Student: How does a binder grip a helical surface where oily methionines, valines and aromatic rings lie among charged side chains? It has to cover the greasy parts without stranding a charge away from water. The target is an Hpt domain from Eubacterium, and the starting binder is a 66-residue minibinder.

Target: MDSRYGMLKDVGIDIIELTDNMGFDDKMIEYVFKAFLKDENFEKLCKSIECKDYETAFFAAHTLKGVLSNLAIKNLQLICSDIVEKLRHKDYDNIDCEFKEFCNMYNEIRDTIMEVYDE

Starting binder: DEEEEEEEDSHSFFGRLLRIFKRRVKELKRILKEKGMSEEEYKKAIKKLKEEFLEALFSLDDEDDD

Computed backbone of the complex, before any changes:
Amino acid sequence: MDSRYGMLKDVGIDIIELTDNMGFDDKMIEYVFKAFLKDENFEKLCKSIECKDYETAFFAAHTLKGVLSNLAIKNLQLICSDIVEKLRHKDYDNIDCEFKEFCNMYNEIRDTIMEVYDE
Amino acid sequence: DEEEEEEEDSHSFFGRLLRIFKRRVKELKRILKEKGMSEEEYKKAIKKLKEEFLEALFSLDDEDDD
């Protein structure tokens, strides 16, 4: 368990917040992150940005921001929050660079979770 | 009231489940701190809350059940 948490901490997941604030034990942390791997909002966000469907992108990004916040994935949450604000204010022409950074970080975190809890 | 603001936040069942769980844990901790329940009652309530949370979480995996 300690090595699993080390890997998660390395990509910016605050395990102490999950255990202390939400009261998750080791198994619950495993289950919520496995559920995070199945969350559709990242894929919806990616497809909607590609299709320039910014209304759908806003809802997906906003939902994903809340998930990231509650799972204490703090660095990714910050970038997601900035994307949400750009979409909220219809600043659509200035999203692409930051969205690329978001996708890179998301993929790194997802790969780490998969390695830790691979089924 | 909060449901109107949460419509944007509740687009995802998983996201809403996390928010509700966090809020309920915070409420139980407040009741315990204010001595509205015993430590034993708190442990039972938290255990029940965790079981309900996991049951709801696993409902996201019932694609094989269809």

Tutor: Every structure and outcome here is a model's prediction, plausible but unverified by measurement. Each round mutates the binder in the best design so far and is judged against that design.

Student: Is the variant with p.Lys22Arg and p.Leu54Met worth pursuing?

Tutor: Yes, it is predicted to bind better, and both mutations stay. On the binder's second helix, Lys22 only rests against target Met22, whereas arginine's broad charged tip adds a salt bridge to target Glu17 and a hydrogen bond to Asn70. On the third helix, Met54 covers target Met28 and Tyr31 as leucine does. Arginine may be the larger contributor, but neither is tested alone.

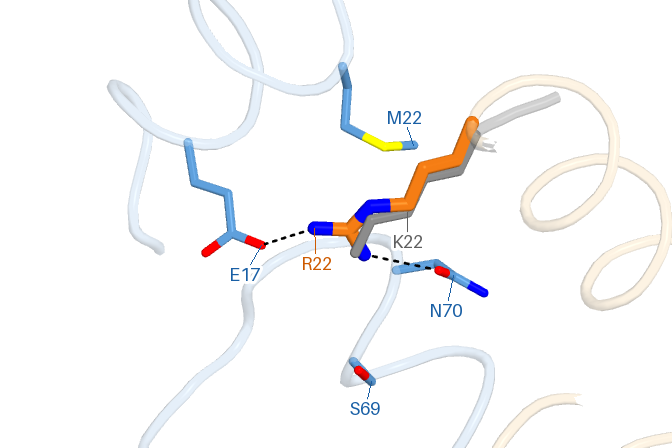
Binder p.Lys22Arg near target Glu17, Met22 and Asn70, with the old side chain gray, the new one orange and target residues blue. These views use one predicted model apiece and draw its polar contacts as dashes; only those that persist from model to model count as bonds in the text.

Student: Does binding survive p.Ser12Thr and p.Gly15Glu intact?

Tutor: Yes, and the model says it improves, so both are kept. Ser12 and Gly15, on the second helix, only graze the target. Thr12 now meets target Thr63, and Glu15 lies across target Thr63, Gly66 and Val67, plausibly filling space that glycine leaves empty.

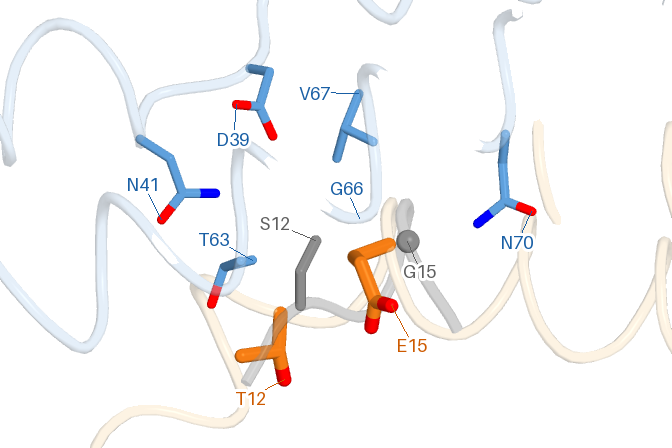
Binder p.Gly15Glu and p.Ser12Thr near target Thr63, Gly66 and Val67.

Student: Are p.Glu4His and p.Phe14Lys an upgrade?

Tutor: No, a large predicted downgrade, with no reliable docked arrangement. Binder Glu4, on the first helix, has no lasting target contact, but Phe14, on the second, nestles among target Ala35, Phe36, Asp39, Val67 and Leu71. Burying a charge in that mostly oily pocket is the likely problem.

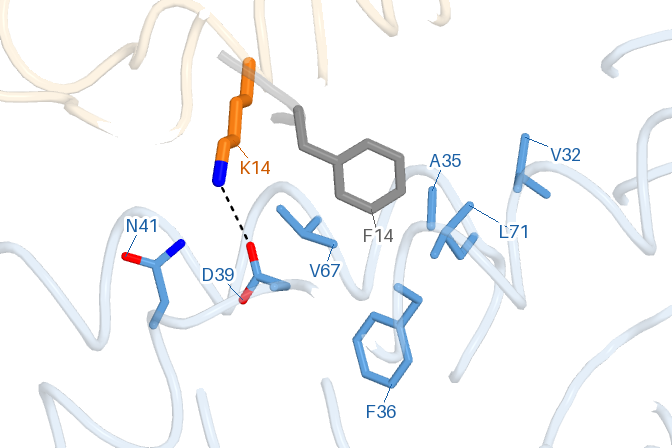
Binder p.Phe14Lys near target Ala35, Phe36, Val67 and Leu71.

Student: Do p.Glu4Asn, p.Val25Leu and p.Phe53Val strengthen or weaken the complex?

Tutor: They weaken it greatly in the prediction, which cannot place the binder confidently. Binder Val25 only brushes target Asn21 and Met22, while Phe53, on the third helix, covers target Phe24, Met28 and Val32. Valine may be too small to replace that ring.

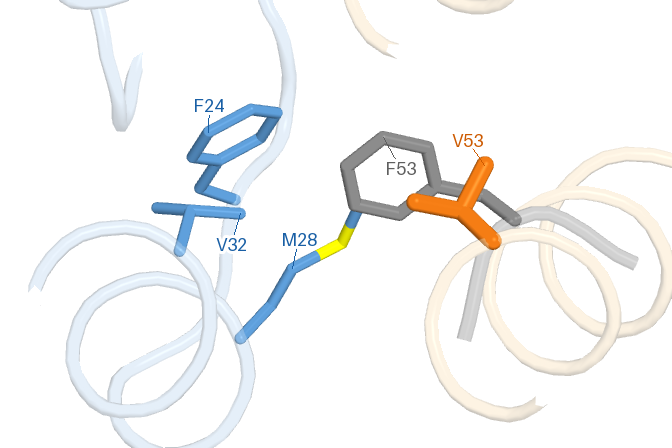
Binder p.Phe53Val near target Phe24, Met28 and Val32.

Student: Is it worth pursuing p.Glu4Asp, p.Phe14Tyr and p.Lys29Glu?

Tutor: No, binding is expected to be far worse, again without a trustworthy pose. Tyrosine brings a hydroxyl to the oily pocket. Binder Lys29 donates hydrogen bonds to the backbone of target Asp20 and Asn21, which glutamate's side chain cannot do. Either could be responsible.

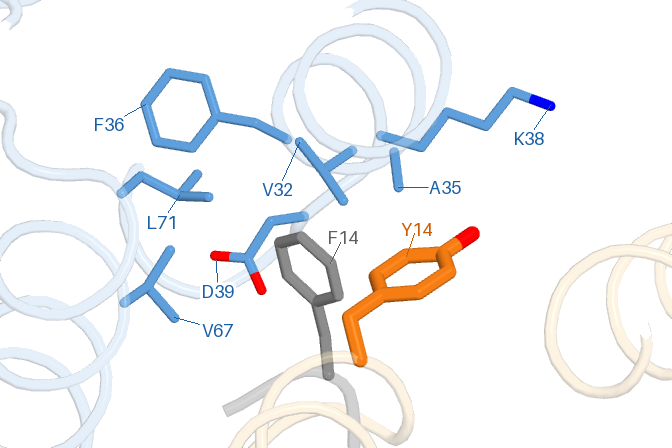
Binder p.Phe14Tyr, laid onto the earlier design's pose, near target Ala35, Phe36, Val67 and Leu71.

Student: Does binding come through p.Glu4Lys and p.Phe21Leu intact?

Tutor: No, modelled binding weakens. Binder position 4 still has no steady partner. On the second helix, Phe21 touches target Met22, Phe24 and Met28; leucine no longer reaches Met28, and binder Lys29 loses its bond to target Asn21. Those losses may matter, with nothing polar gained in exchange.

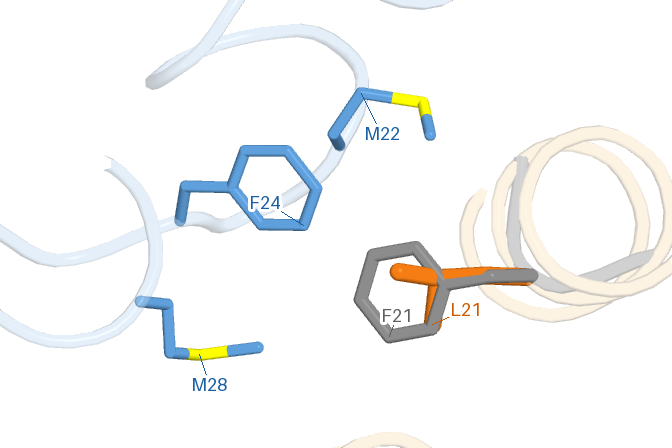
Binder p.Phe21Leu near target Met22, Phe24 and Met28.

Student: Are p.Glu15Ser, p.Arg22Ile and p.Phe58Ile an upgrade?

Tutor: No, a predicted downgrade. Ser15 hardly reaches the target patch that glutamate covers. Ile22 touches target Met22, Phe24 and Asn70, but its side chain cannot hydrogen bond, and Ile58 keeps the ring's contact with target Tyr31. Binder His11 also loses a backbone hydrogen bond to target Asn41, so the cost may be spread around.

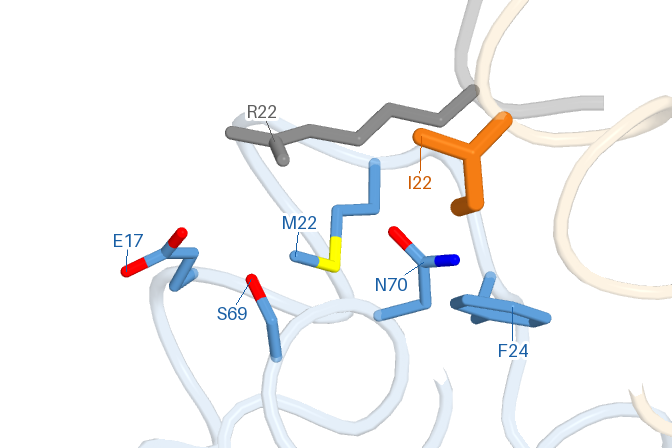
Binder p.Arg22Ile near target Glu17, Met22, Phe24 and Asn70.

Student: Do p.Phe14Ile, p.Lys50Arg and p.Asp61Glu strengthen or weaken the complex?

Tutor: They are predicted to weaken it sharply. Ile14 only skims target Val32 and Ala35, suggesting that oiliness without the right shape is insufficient. On the third helix, Arg50 keeps lysine's hydrogen bond to the target Gly23 backbone but shifts from Met28 to Asp25, and Glu61 loses aspartate's salt bridge to target Lys38.

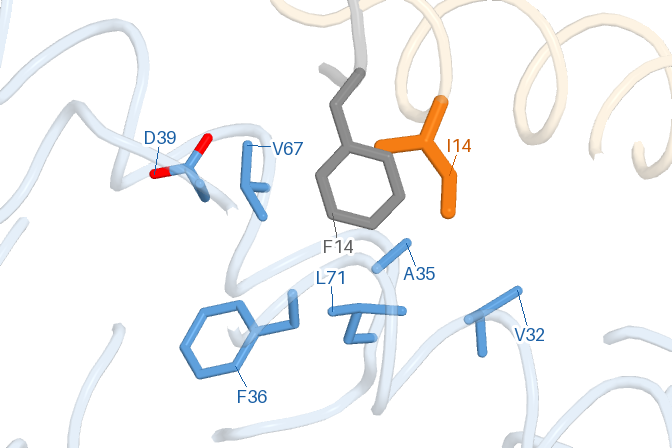
Binder p.Phe14Ile near target Val32, Ala35, Phe36 and Val67.

Student: Is the variant with p.Glu5Arg, p.Arg22Lys and p.Phe53Tyr worth pursuing?

Tutor: No, predicted binding is much worse, and no convincing complex emerges. Binder Glu5 has no steady target contact, and the starting design docks with Lys22. Suspicion therefore falls on Tyr53, whose hydroxyl may suit the oily target Phe24, Met28 and Val32 poorly.

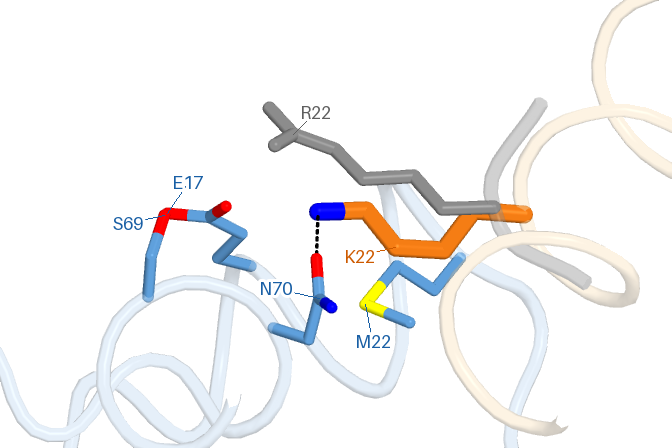
Binder p.Arg22Lys near target Glu17, Met22 and Asn70.

Student: Does binding survive p.Phe21Asn, p.Lys50Gln and p.Asp64Met?

Tutor: Yes, and it improves in the model, so all three carry forward. Asn21 gives up the ring's contacts with target Phe24 and Met28 but hydrogen bonds to the target Met22 backbone, which leucine's side chain cannot. Gln50 preserves lysine's contacts with target Gly23 and Met28. Met64 lies against target Lys38, which aspartate scarcely reaches, probably using the lysine's hydrocarbon stem. The credit cannot be divided.

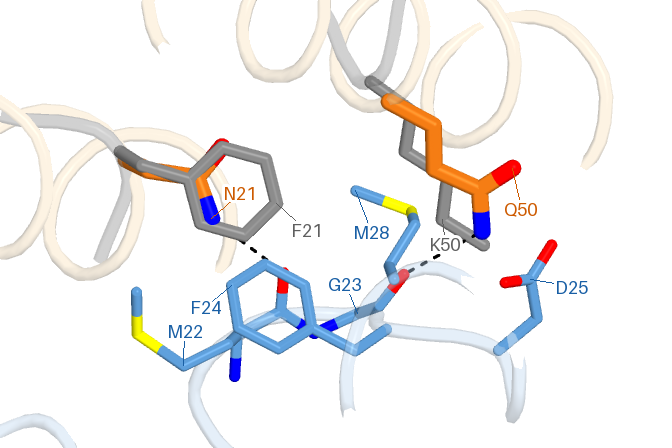
Binder p.Phe21Asn and p.Lys50Gln near target Met22, Gly23, Phe24 and Met28.

Student: Are p.Glu15Asp and p.Leu18Phe an upgrade?

Tutor: No, a steep downgrade by prediction. The shorter Asp15 bonds to target Asn70 but leaves Thr63, Gly66 and Val67. Binder Leu18, on the second helix, touches target Met22, Val67, Asn70 and Leu71; phenylalanine trades Val67 for Phe24. Binder Phe14 also slips off target Val32 and Ala35, so the added bulk may displace the helix.

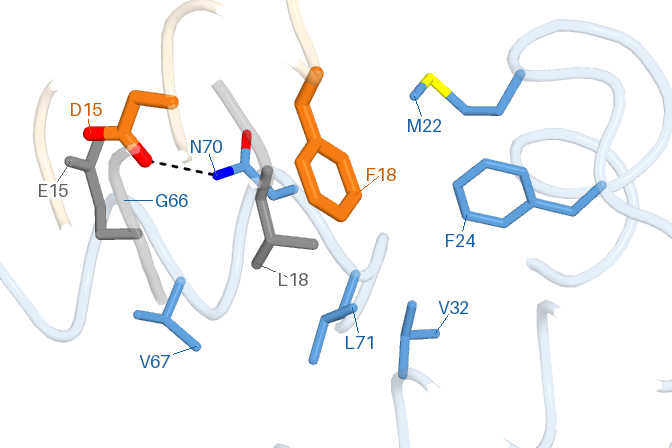
Binder p.Leu18Phe and p.Glu15Asp near target Met22, Val67, Asn70 and Leu71.

Student: Do p.His11Gly, p.Arg24Lys and p.Asp61Met strengthen or weaken the complex?

Tutor: They strengthen the modelled complex and are all retained. Gly11 loses histidine's contact with target Glu40 but keeps the backbone bond to Asn41. Binder position 24 has no steady partner either way. Met61 exchanges a salt bridge to target Lys38 for packing against Lys34 and Ala35. Meanwhile binder Asp65 pairs with target Lys38, and binder Asp9 with target Lys44, so the gain may come from extra packing with the charges still satisfied.

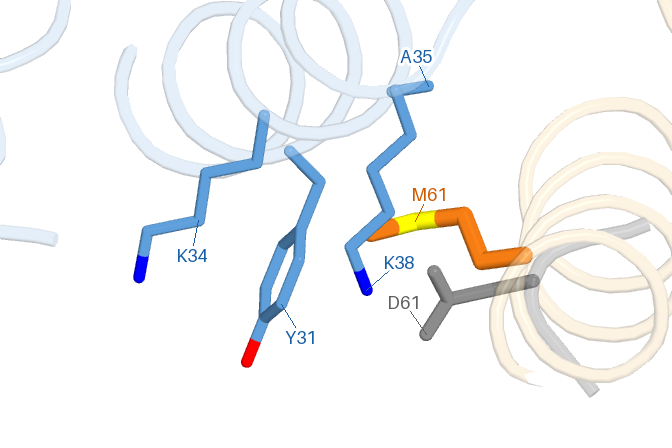
Binder p.Asp61Met near target Lys34, Ala35 and Lys38.

Student: Is it worth pursuing p.Phe14Leu and p.Arg22Tyr?

Tutor: No, predicted binding is worse. Leu14 retains target Ala35 and Asp39 but loses Val32, Phe36 and Val67, apparently underfilling the pocket. Tyr22 still rests on target Asn21 and Met22, but lacks arginine's hydrogen bond to Asn70.

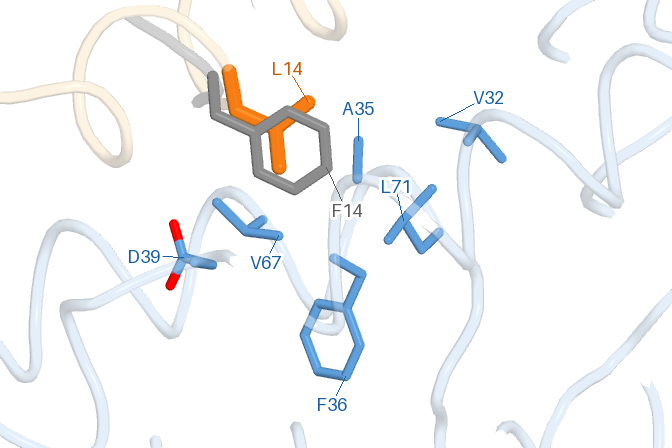
Binder p.Phe14Leu near target Val32, Ala35, Phe36, Asp39 and Val67.

Student: Does binding stay intact with p.Gly11Val, p.Ile46Phe and p.Phe53Trp?

Tutor: No, it is expected to weaken. Val11 touches target Lys44 but loses the backbone bond to Asn41, a possible cause. Phe46 rests on target Gly23, which isoleucine only grazes. Trp53 meets the same target residues as phenylalanine, so the contacts do not show whether its size hurts.

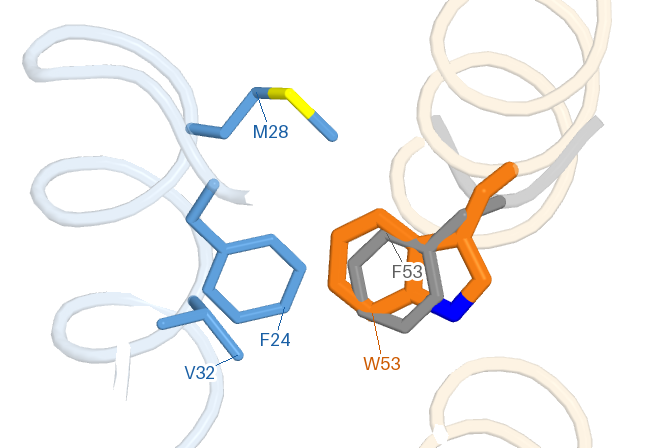
Binder p.Phe53Trp near target Phe24, Met28 and Val32.

Student: Are p.Ser10Val, p.Gly11Glu and p.Leu57Phe an upgrade?

Tutor: No, a major predicted downgrade. Val10 loses serine's faint touch on target Glu40. Glu11 pairs with target Lys44 at the expense of binder Asp9, loses the Asn41 backbone bond, and sits near the like-charged target Glu40. Phe57 adds target Ala35 to leucine's Tyr31 and Val32, but binder Phe14 loses target Phe36 and Asp39. Repulsion and crowding could both contribute.

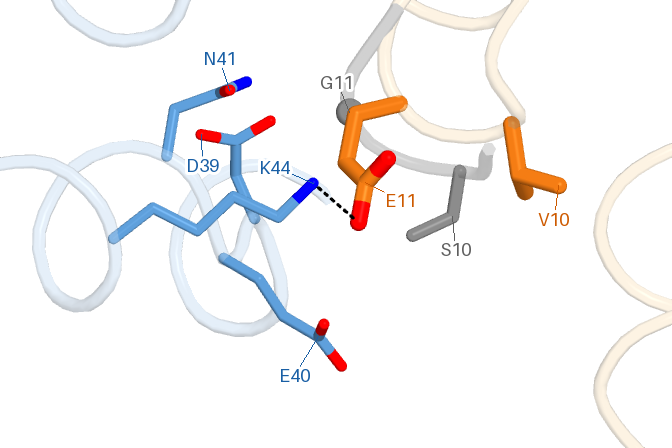
Binder p.Gly11Glu and p.Ser10Val near target Glu40, Asn41 and Lys44.

Student: Do p.Phe14Ile, p.Asn21Arg and p.Asp65Ser strengthen or weaken the complex?

Tutor: They weaken it severely in the model, leaving its pose uncertain. Isoleucine again replaces the pocket's ring, a long cation replaces the compact amide beside target Met22, and serine cannot keep the salt bridge to target Lys38. Any of these might contribute.

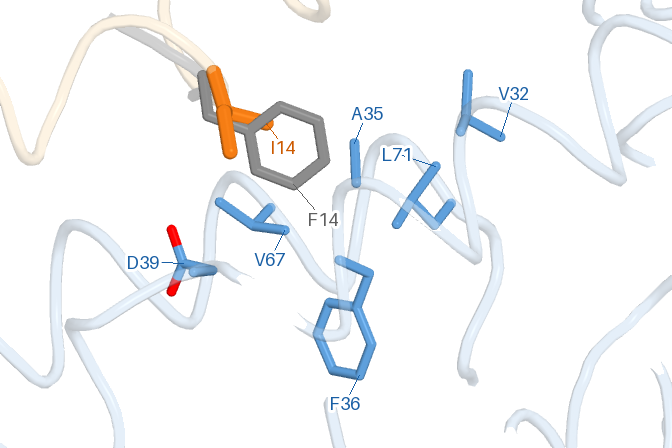
Binder p.Phe14Ile near target Val32, Ala35, Phe36 and Val67.

Student: Is the variant with p.Phe53Arg, p.Leu57Ile and p.Asp65His worth pursuing?

Tutor: No, it is predicted to bind far worse, with no dependable placement. A charge facing target Phe24, Met28 and Val32 is the likeliest cause, though Ile57 also changes the shape against target Tyr31 and Val32, and His65 removes the acid paired with target Lys38.

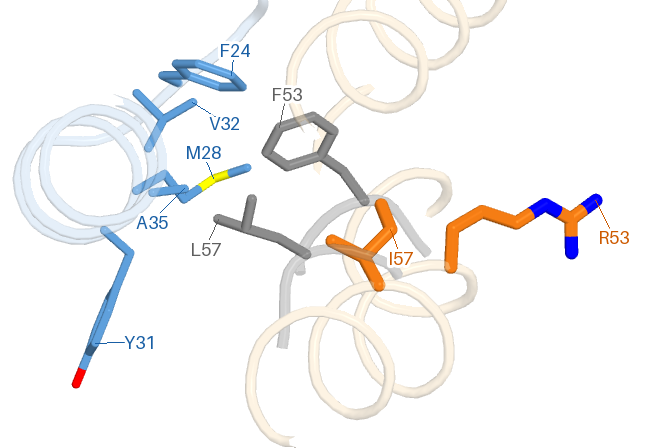
Binder p.Phe53Arg and p.Leu57Ile, laid onto the earlier design's pose, near target Phe24, Met28, Tyr31 and Val32.

Student: Does binding survive p.Glu15Leu and p.Leu57Lys intact?

Tutor: No, computed binding weakens greatly. Leu15 covers the same target patch as glutamate, but Lys57 keeps only target Tyr31 and loses Val32. Binder Phe53 and Phe58 lose target Phe24 and Tyr31 respectively, suggesting that the charge unsettles the third helix's oily face.

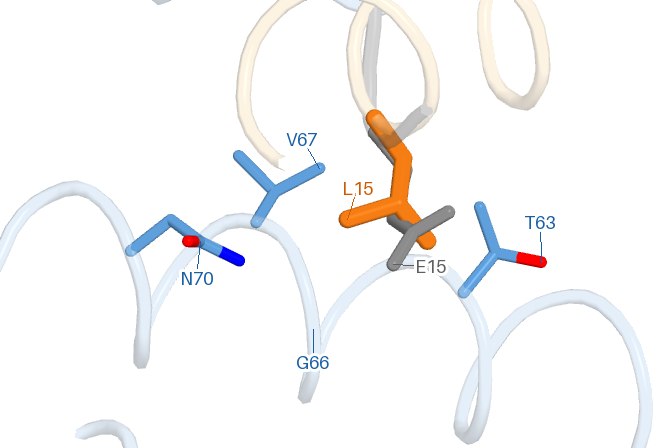
Binder p.Glu15Leu near target Thr63, Gly66 and Val67.

Student: Are p.Gly11His, p.Asn21Trp and p.Met64Arg an upgrade?

Tutor: No, a large downgrade in the prediction. His11 keeps the bond to target Asn41 and regains Glu40. Trp21 keeps the bond to target Met22 but spreads onto Gly23, Phe24 and Met28. Arg64 swaps packing on target Lys38 for a bond to its backbone. Binder Asp9 loses its salt bridge, and Phe14 and Leu18 lose target Val32 and Met22 respectively, perhaps through crowding, though the contacts leave the size of the drop unexplained.

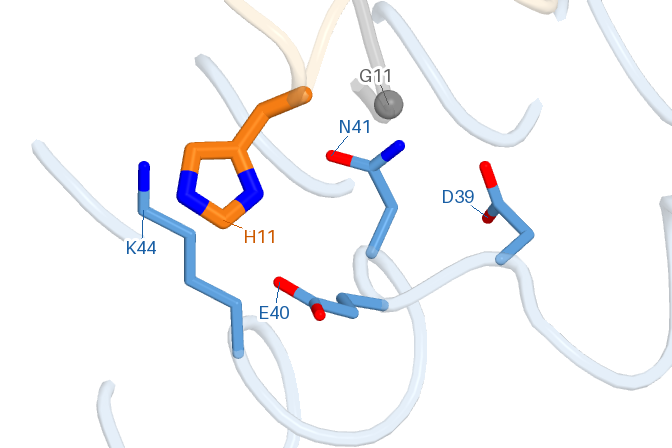
Binder p.Gly11His near target Glu40, Asn41 and Lys44.

Student: Which design is best overall?

Tutor: The one from round 12, which also carries the mutations of rounds 1, 2 and 10. Its interface is confidently modelled, and it is predicted to bind far better than the start.

Final binder: DEEEEEEEDSGTFFERLLRINRRKVKELKRILKEKGMSEEEYKKAIKKLQEEFMEALFSLMDEMDD

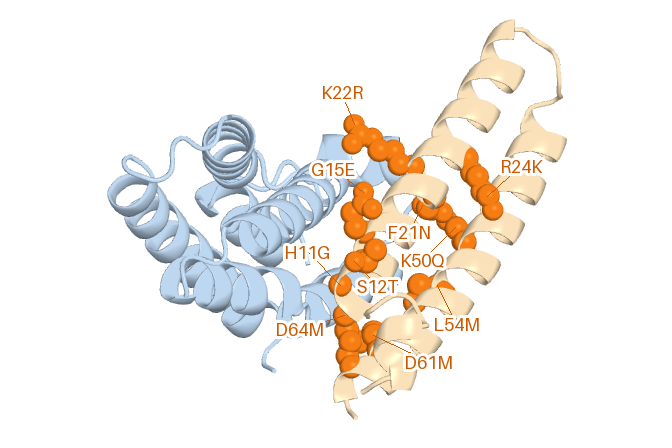
The whole final complex, with the target pale blue, the binder pale orange and side chains that differ from the start as orange spheres.

Student: So what does this target want from a binder?

Tutor: The predictions favor an oily core: binder Phe14 in the pocket around target Ala35, Phe36 and Val67, Leu18 beside it, and Phe53, Met54, Leu57 and Phe58 over target Phe24, Met28, Tyr31 and Val32. Every variant replacing Phe14 or Phe53 fares worse, although always alongside other mutations.

Around that core, they favor side chains long enough to pack at binder positions 15, 61 and 64. They also favor hydrogen bonds from binder Asn21, Lys29 and Gln50 to the target backbone, from Arg22 to target Asn70, and from the Gly11 backbone to target Asn41, with binder Asp9 and Asp65 pairing with target Lys44 and Lys38. They disfavor charges at binder positions 14, 53 and 57, smaller or hydroxyl-bearing replacements for Phe14 and Phe53, extra bulk at 18, and an acid next to target Glu40.